# A minibinder for Thermocladium SRP19

The target is the signal recognition particle 19 kDa protein (SRP19) from Thermocladium.

Target sequence: MRGLMRRNRLIVWRVNLAAIPRRRGRAVPKNLAIKDPSLEEIANAMRRLGLEPETHPEKRYPSLWFDESVNGYVSAVKSEDVKRRRILIEIARIIKTSREAEARS

Starting binder: MKINVEKVMDGISRLPENGILYYKFENGSLVAIMKDEFGFMAFLFSKYNDLLLESEPIEDEEEIKEKVREMIKIAEAAQ

Predicted complex (target, then binder):
């Protein structure tokens, strides 16, 4: 039995999934980037992946001293076995699919 | 002021919840460290404000110290 367990807290910023340059904080491939992703879309995608998201709209991505927007992030505990990048890619795919489905309705 | 691991860790020890520390290097690189409710998050920016590195939340003091050491090394090497 382990004496201590490390927490695996996943933080997903809106910036991480956004259709912006990688140098500005995008963490998914360009073809998976989302135009203006919302925290609710991220949270809903996390729920479909079996996570329990917590939305934090007040958190500022520590971009530079002249941050002109509120970024916000969604957090969840993830399994140690699953890499952050893999989860980010799945979230982006779920959001794209959801937007496509709504556009058809 | 010279930026080294000891000075950054001293600043971290006094960082209030939701606070952010910024360390600007002579070459214009910037290390940002945020104390968040889920741990510390560290970011490295170039002199052009481009994101070079972003950490996951780090709760362990020795782990954040290693991340800080890594970022200082990269920051000093940046052009």
């Amino acid at each position: 039995m382990r004496g201590l367990m490390r927490r695996n807290r996943l933080i997903v910023w809106r910036v991480n999934l956004a259709a912006i340059p990688r140098r500005r904080g995008r963490a998914v491939p360009k073809n998976l980037a989302i135009k203006d992703p919302s925290l609710e879309e991220i949270a809903n995608a996390m729920r479909r992946l079996g996570l329990e998201p917590e939305t934090h709209p007040e958190k500022r991505y520590p971009s530079l001293w002249f941050d002109e927007s509120v970024n916000g992030y969604v957090s969840a505990v993830k399994s140690e076995d699953v890499k952050r990048r893999r989860i980010l890619i799945e979230i982006a795919r779920i959001i794209k699919t959801s937007r496509e489905a709504e556009a058809r309705s | 002021m010279k930026i080294n691991v000891e000075k950054v860790m001293d600043g971290i020890s006094r960082l209030p919840e939701n606070g952010i520390l910024y360390y600007k290097f002579e070459n214009g690189s910037l290390v940002a460290i945020m104390k968040d409710e889920f741990g510390f998050m560290a970011f490295l920016f170039s002199k052009y404000n481009d994101l070079l590195l972003e950490s996951e939340p780090i709760e362990d003091e020795e782990e954040i110290k290693e991340k800080v050491r890594e970022m200082i090394k990269i920051a000093e090497a940046a052009q």

All structures and effects described here are computed predictions, assessed at the binding interface rather than measured.

## The binder's sheet

The first variant combines Gly28→Asp, Asn49→Gly and Glu54→Gln, and the modelled interface deteriorates. On strand 4, Glu54 forms a salt bridge with the target's Arg84 and lies against its Tyr61. Neutral glutamine keeps only a hydrogen bond to that tyrosine, a plausible cost, since the other two positions make little or no contact.

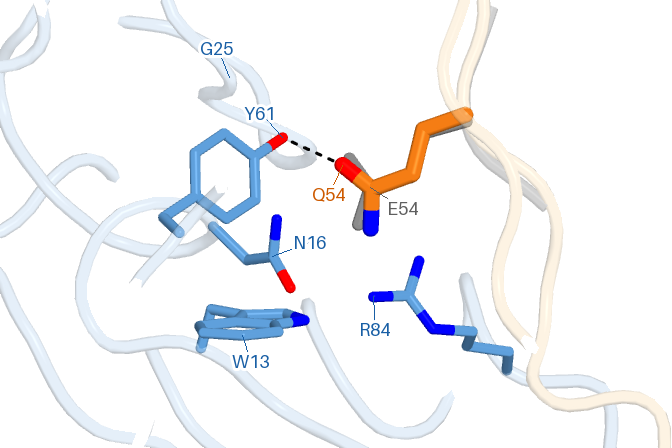
Glu54→Gln near the target's Tyr61 and Arg84, with the old side chain gray, the new one orange and target residues blue. These views use one predicted model apiece and draw its polar contacts as dashes; a bond that most other predictions lack is treated as absent in the text.

Met34→Lys, alone on strand 2, is predicted to be severely damaging. Methionine rests against the target's Trp13, whereas with lysine the model cannot place the binder confidently. A charge probably suits this hydrophobic spot poorly.

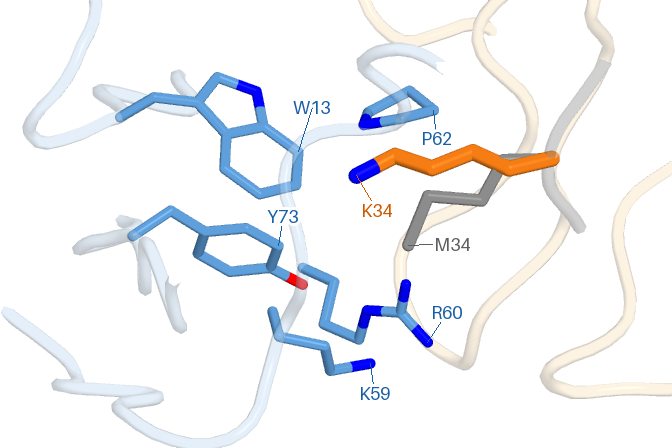
Met34→Lys, overlaid on the earlier pose beside the target's Trp13 and Pro62.

With Asn18→Phe, Phe43→Leu and Glu56→Asp, the binder is far less likely to bind, by the model. The original residues hydrogen-bond to the target's Lys59, cover its Tyr61 and Pro62, and touch its Arg84, respectively. No reliable pose emerges to show which change matters.

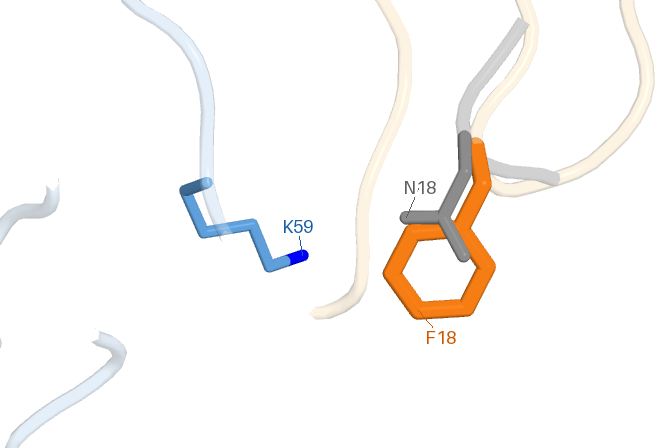
Asn18→Phe, overlaid on the earlier pose near the target's Lys59.

Glu54→Tyr, on its own, is predicted to be advantageous and gives a new running best. The salt bridge to the target's Arg84 gives way to ring packing, a common partnership with arginine's flat charged group. Binder Tyr22 and Leu30 also reach the target's Leu64, and Glu56 hydrogen-bonds to its Asn8. Other contacts lapse, so the gain may partly reflect a shifted fit.

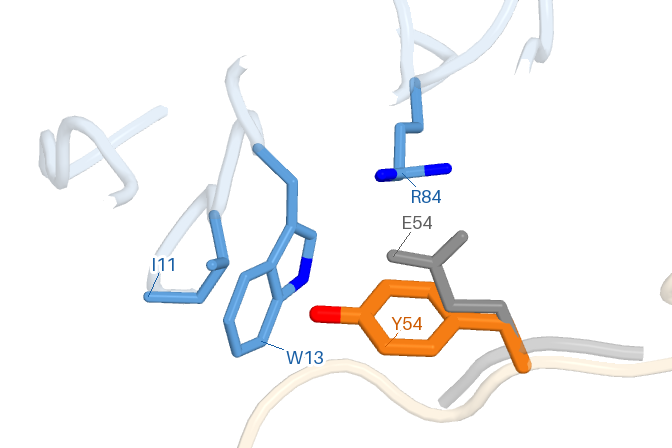
Glu54→Tyr near the target's Trp13 and Arg84, with the old binder overlaid on the new pose.

## The loops and neighboring strands

The modelled interface deteriorates sharply under Tyr22→Phe, Phe38→His and Tyr54→Glu, and no dependable pose remains. The variant undoes the previous gain and puts a smaller, more polar ring into a loop that fits against the target's Arg9, His56, Tyr73 and Ser75. Either could contribute, as could the missing hydroxyl at 22.

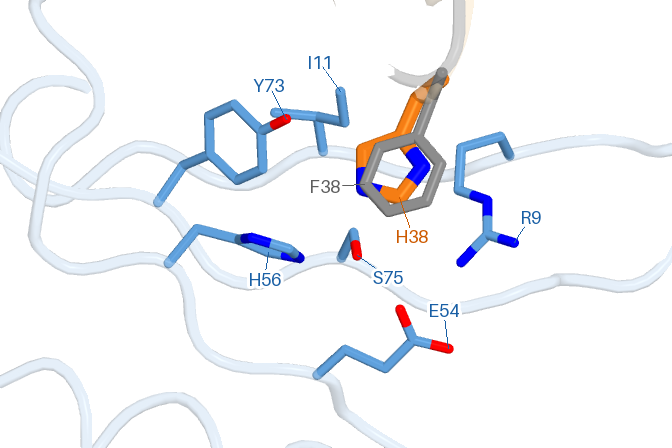
Phe38→His beside the target's Arg9, His56, Tyr73 and Ser75.

Ser29→Ile, Asn49→Gly and Glu56→Asp are together predicted to be damaging. Position 29 makes no steady contact, but glycine gives up Asn49's packing against the target's Arg23 and Trp65. Aspartate keeps the hydrogen bond to the target's Asn8 yet, perhaps because it is shorter, loses the salt bridge to its Lys78.

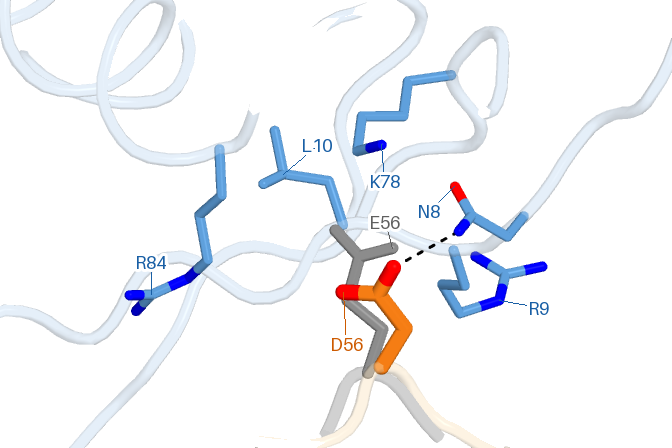
Glu56→Asp near the target's Asn8 and Lys78.

Met34→Gln, Asp36→Glu and Phe43→Leu make binding much less likely, by the model, which finds no convincing pose. Position 34 again turns polar, and the ring over the target's Pro62 goes. Lengthening Asp36 may also disturb its salt bridge to the target's Lys59 and hydrogen bond to its Tyr73.

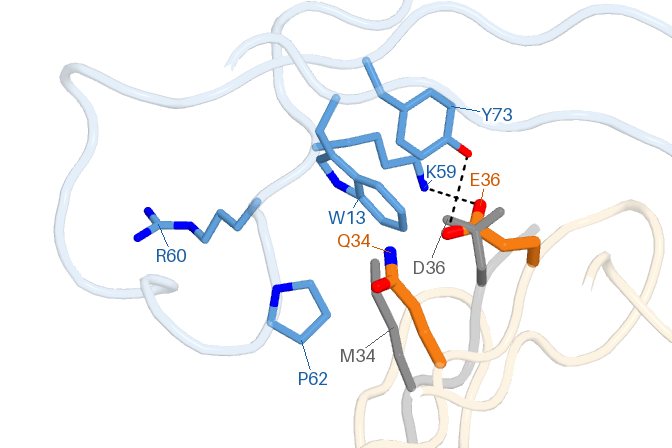
Asp36→Glu and Met34→Gln near the target's Trp13, Lys59 and Tyr73.

For Asn49→Arg, Leu51→Met and Tyr54→Trp, the prediction is heavy damage. Tryptophan still lies against the target's Arg84, and position 51 still only grazes its Tyr61. Arg49 keeps contact with the target's Trp65 but not its Arg23, possibly through charge repulsion, and binder Glu56 loses both polar links. These changes only partly explain so large a drop.

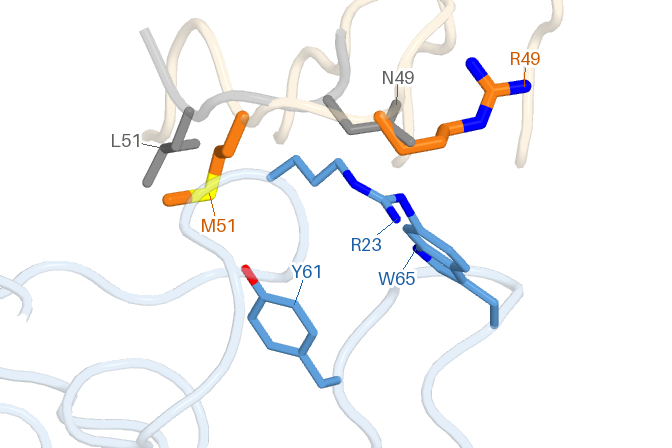
Asn49→Arg and Leu51→Met near the target's Arg23, Tyr61 and Trp65.

Phe38→Thr, Tyr54→Asp and Pro57→Met cause a steep deterioration in the modelled interface. Threonine reaches only the target's Arg9, abandoning its His56, Tyr73 and Ser75. Aspartate misses the target's Arg84, and methionine touches its Ile11 but no longer its Arg9. Losing two aromatic surfaces is a likely cause.

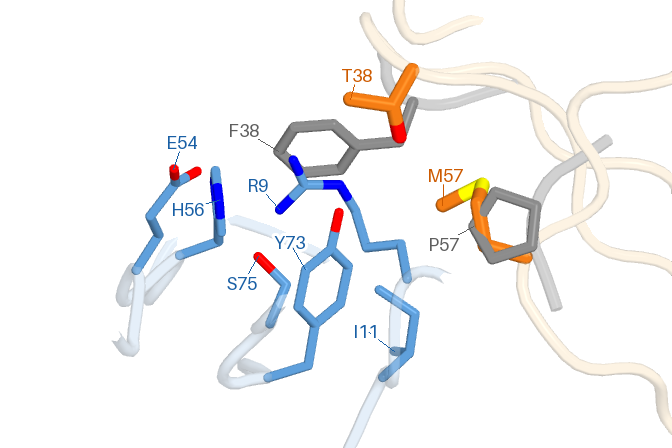
Phe38→Thr and Pro57→Met near the target's Arg9, Ile11 and Tyr73.

A variant carrying Glu37→Phe, Leu51→His and Tyr54→Phe is far less likely to bind, by the model. It removes the acid that pairs with the target's Lys59, alters a marginal contact at 51 and strips the hydroxyl from 54. Without a trustworthy pose, the effects cannot be separated.

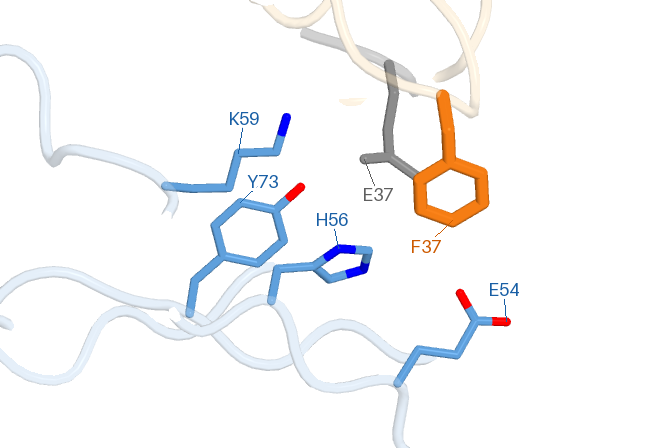
Glu37→Phe near the target's Lys59 and Tyr73.

With Phe38→Tyr, Pro57→Val and Glu66→Gln, the modelled interface improves, and all three join the running best. Tyrosine keeps phenylalanine's packing and adds hydrogen bonds to the target's Glu54 and His56. Valine covers the target's Arg9 and Ile11 as proline did, and position 66, on helix 2, has no steady contact. The added hydroxyl is a reasonable explanation, though it is not tested alone.

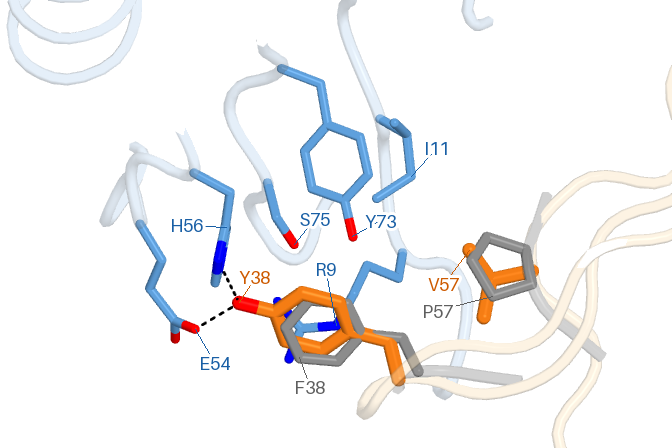
Phe38→Tyr and Pro57→Val near the target's Arg9, Ile11, Glu54 and His56.

Tyr38→Gln, Phe43→Trp and Asn49→Asp are predicted to be strongly damaging. Glutamine hydrogen-bonds to the target's Arg9 but loses the bonds to its Glu54 and His56, while Asp49 leaves its Trp65. Trp43 gains contact with the target's Tyr61, apparently too little to compensate.

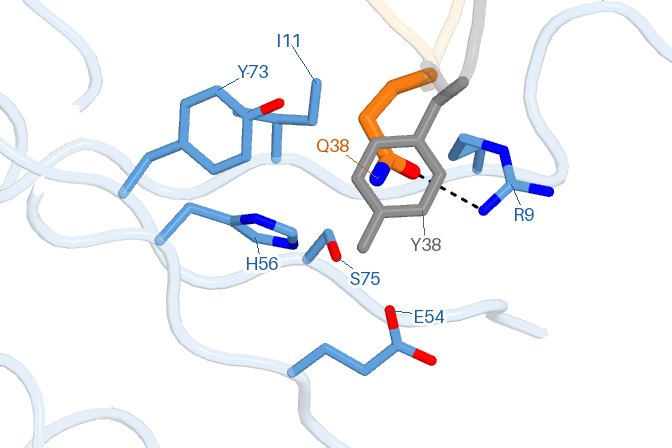
Tyr38→Gln near the target's Arg9, Ile11, Glu54, His56 and Tyr73.

## The face over the target's Pro62 and Trp65

Arg14→Glu, Pro16→Ala and Met34→Ile make the binder more likely to bind, by the model, and are carried into the running best. Neither 14 nor 16 touches the target steadily. Met34 by now rests on the target's Pro62; isoleucine keeps that contact and adds its Trp65, which binder Ile20 also reaches. Although contacts with the target's Leu64 lapse, a snugger hydrophobic cluster may explain the gain.

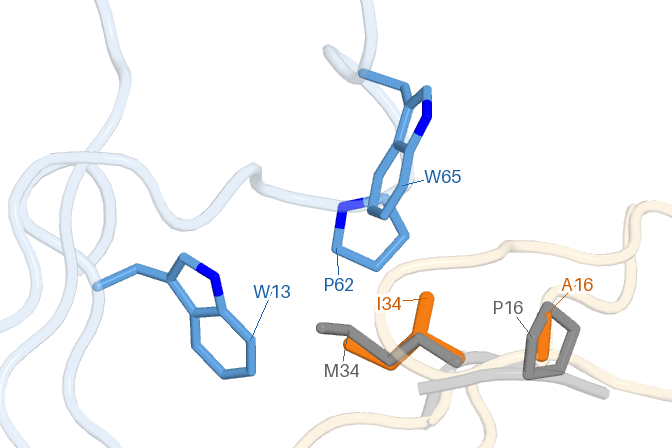
Met34→Ile and Pro16→Ala, with the target's Trp13, Pro62 and Trp65.

Under Tyr38→Val, Phe43→Glu and Asp50→Thr, the modelled interface deteriorates drastically and the pose becomes uncertain. Valine cannot supply Tyr38's ring or hydrogen bonds, and glutamate puts a charge where Phe43 meets the target's Trp13 and Pro62. Asp50 only skims the target's Arg22 and Arg23, so it probably matters less.

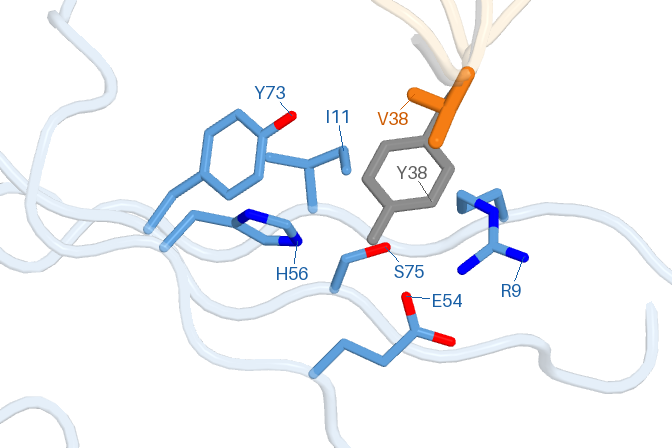
Tyr38→Val, overlaid on the earlier pose near the target's Glu54, His56 and Tyr73.

Severe damage is predicted for Ala32→Leu, Phe43→Ala and Asp50→Ser, which yield no reliable placement. Alanine removes the ring against the target's Trp13 and Pro62. Leucine adds bulk on strand 2 beside that proline, but apparently cannot substitute.

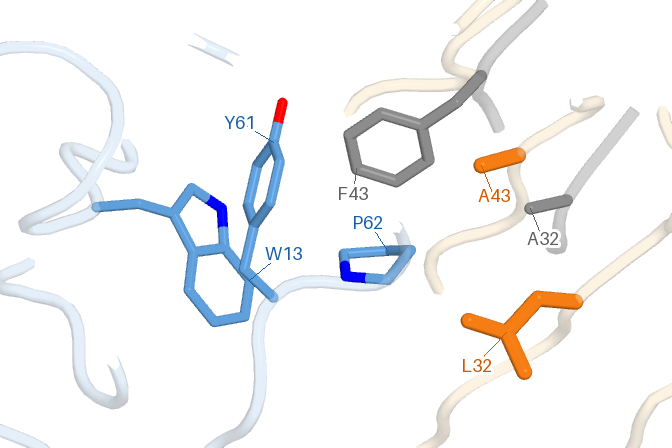
Phe43→Ala and Ala32→Leu near the target's Trp13, Tyr61 and Pro62.

Ile20→Gly, Tyr48→Asn and Tyr54→Glu leave the binder much less likely to bind, by the model. Glycine forfeits packing on the target's Pro62 and Trp65, and Asn48 loses a faint contact with its Arg23. Glu54 restores the salt bridge to the target's Arg84 and hydrogen-bonds to its Asn16 and Tyr61, but these polar gains seem not to offset the lost packing.

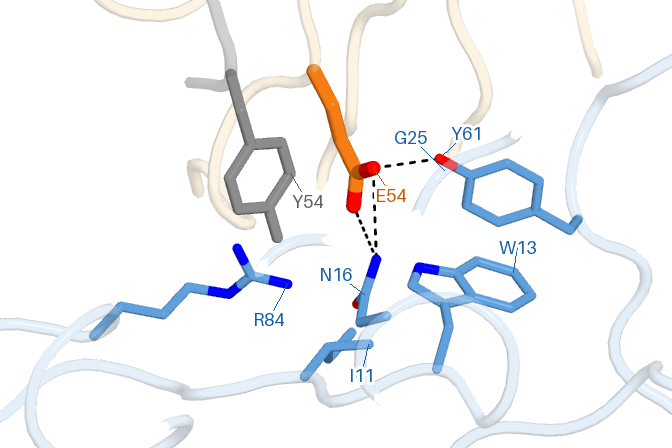
Tyr54→Glu near the target's Trp13, Asn16, Tyr61 and Arg84.

## Strand 1, the loops and helix 2

Gly19→Trp, Tyr38→His and Glu56→Asn together bring a large deterioration in the modelled interface, with no credible pose. Tryptophan may crowd the target's Trp65, and histidine may not span Tyr38's hydrogen bonds. Asparagine also changes the residue bonded to the target's Asn8.

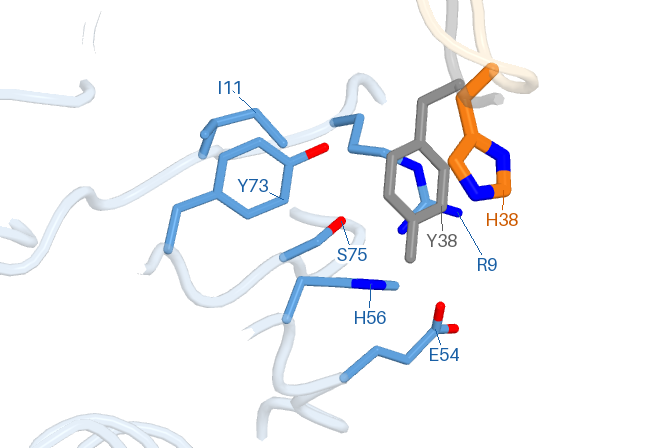
Tyr38→His, overlaid on the earlier pose near the target's Glu54, His56 and Tyr73.

Ile20→Val, Tyr22→Lys and Asp36→Ala are predicted to be highly damaging, and the binder's position is again unresolved. Ile20 and Tyr22 both contact the target's Pro62, the tyrosine also hydrogen-bonding to its backbone. The swaps probably weaken that grip, and alanine cannot make Asp36's hydrogen bond to the target's Tyr73.

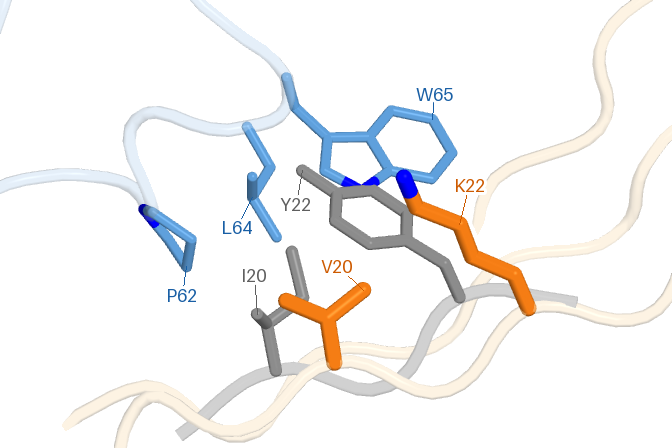
Tyr22→Lys and Ile20→Val near the target's Pro62, Leu64 and Trp65.

Lys73→Glu is predicted to be tolerated, with about the same outcome, and the running best stays unchanged. Neither side chain at this helix 2 position has steady target contact, which likely explains why reversing the charge matters so little.

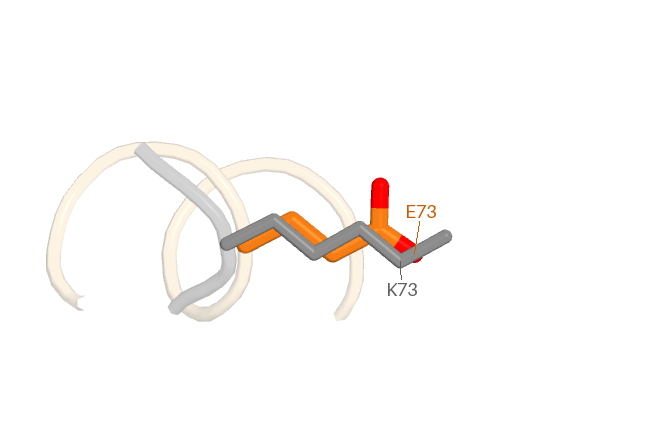
Lys73→Glu, with no target residue near enough to be drawn.

## The overall best design

The best design carries Arg14→Glu, Pro16→Ala, Met34→Ile, Phe38→Tyr, Glu54→Tyr, Pro57→Val and Glu66→Gln. It has a confidently modelled interface and is predicted to be far more likely to bind than the start.

Final binder: MKINVEKVMDGISELAENGILYYKFENGSLVAIIKDEYGFMAFLFSKYNDLLLYSEVIEDEEEIKQKVREMIKIAEAAQ

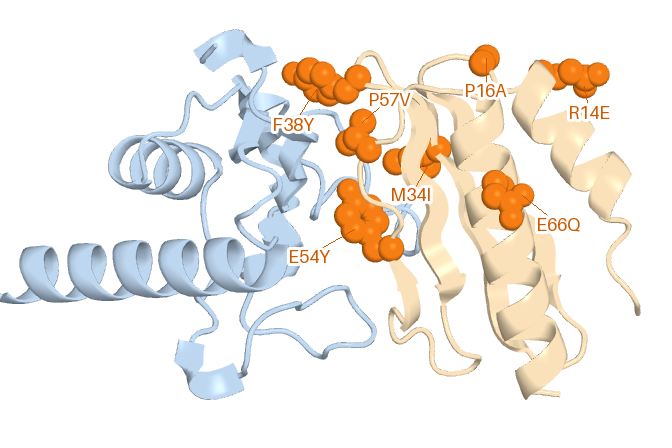
The final complex, with the target pale blue, the binder pale orange and side chains that differ from the start as orange spheres.

## What the target wants

The predictions favor a hydrophobic binder face. Ile20 and Ile34 cover the target's Pro62 and Trp65, while Tyr22, Phe43 and Phe45 also meet that proline. Met41 and Val57 lie over the target's Ile11, and Met41 and Phe43 against its Trp13.

Tyrosine is favored at two further binder positions: 54, against the target's Trp13 and Arg84, and 38, where it combines ring packing with hydrogen bonds to the target's Glu54 and His56. Polar residues complete the interface, with Asn18 and Glu37 engaging the target's Lys59, Asp36 its Tyr73, Asn49 its Arg23 backbone and Glu56 its Asn8.

The predictions argue against charged or polar side chains at 34, against replacing Tyr38, Phe43 or Tyr54, and against trimming Ile20. Only the lysine at 34 and the tyrosine at 54 are tested singly among these, so the rest is inferred from combined swaps.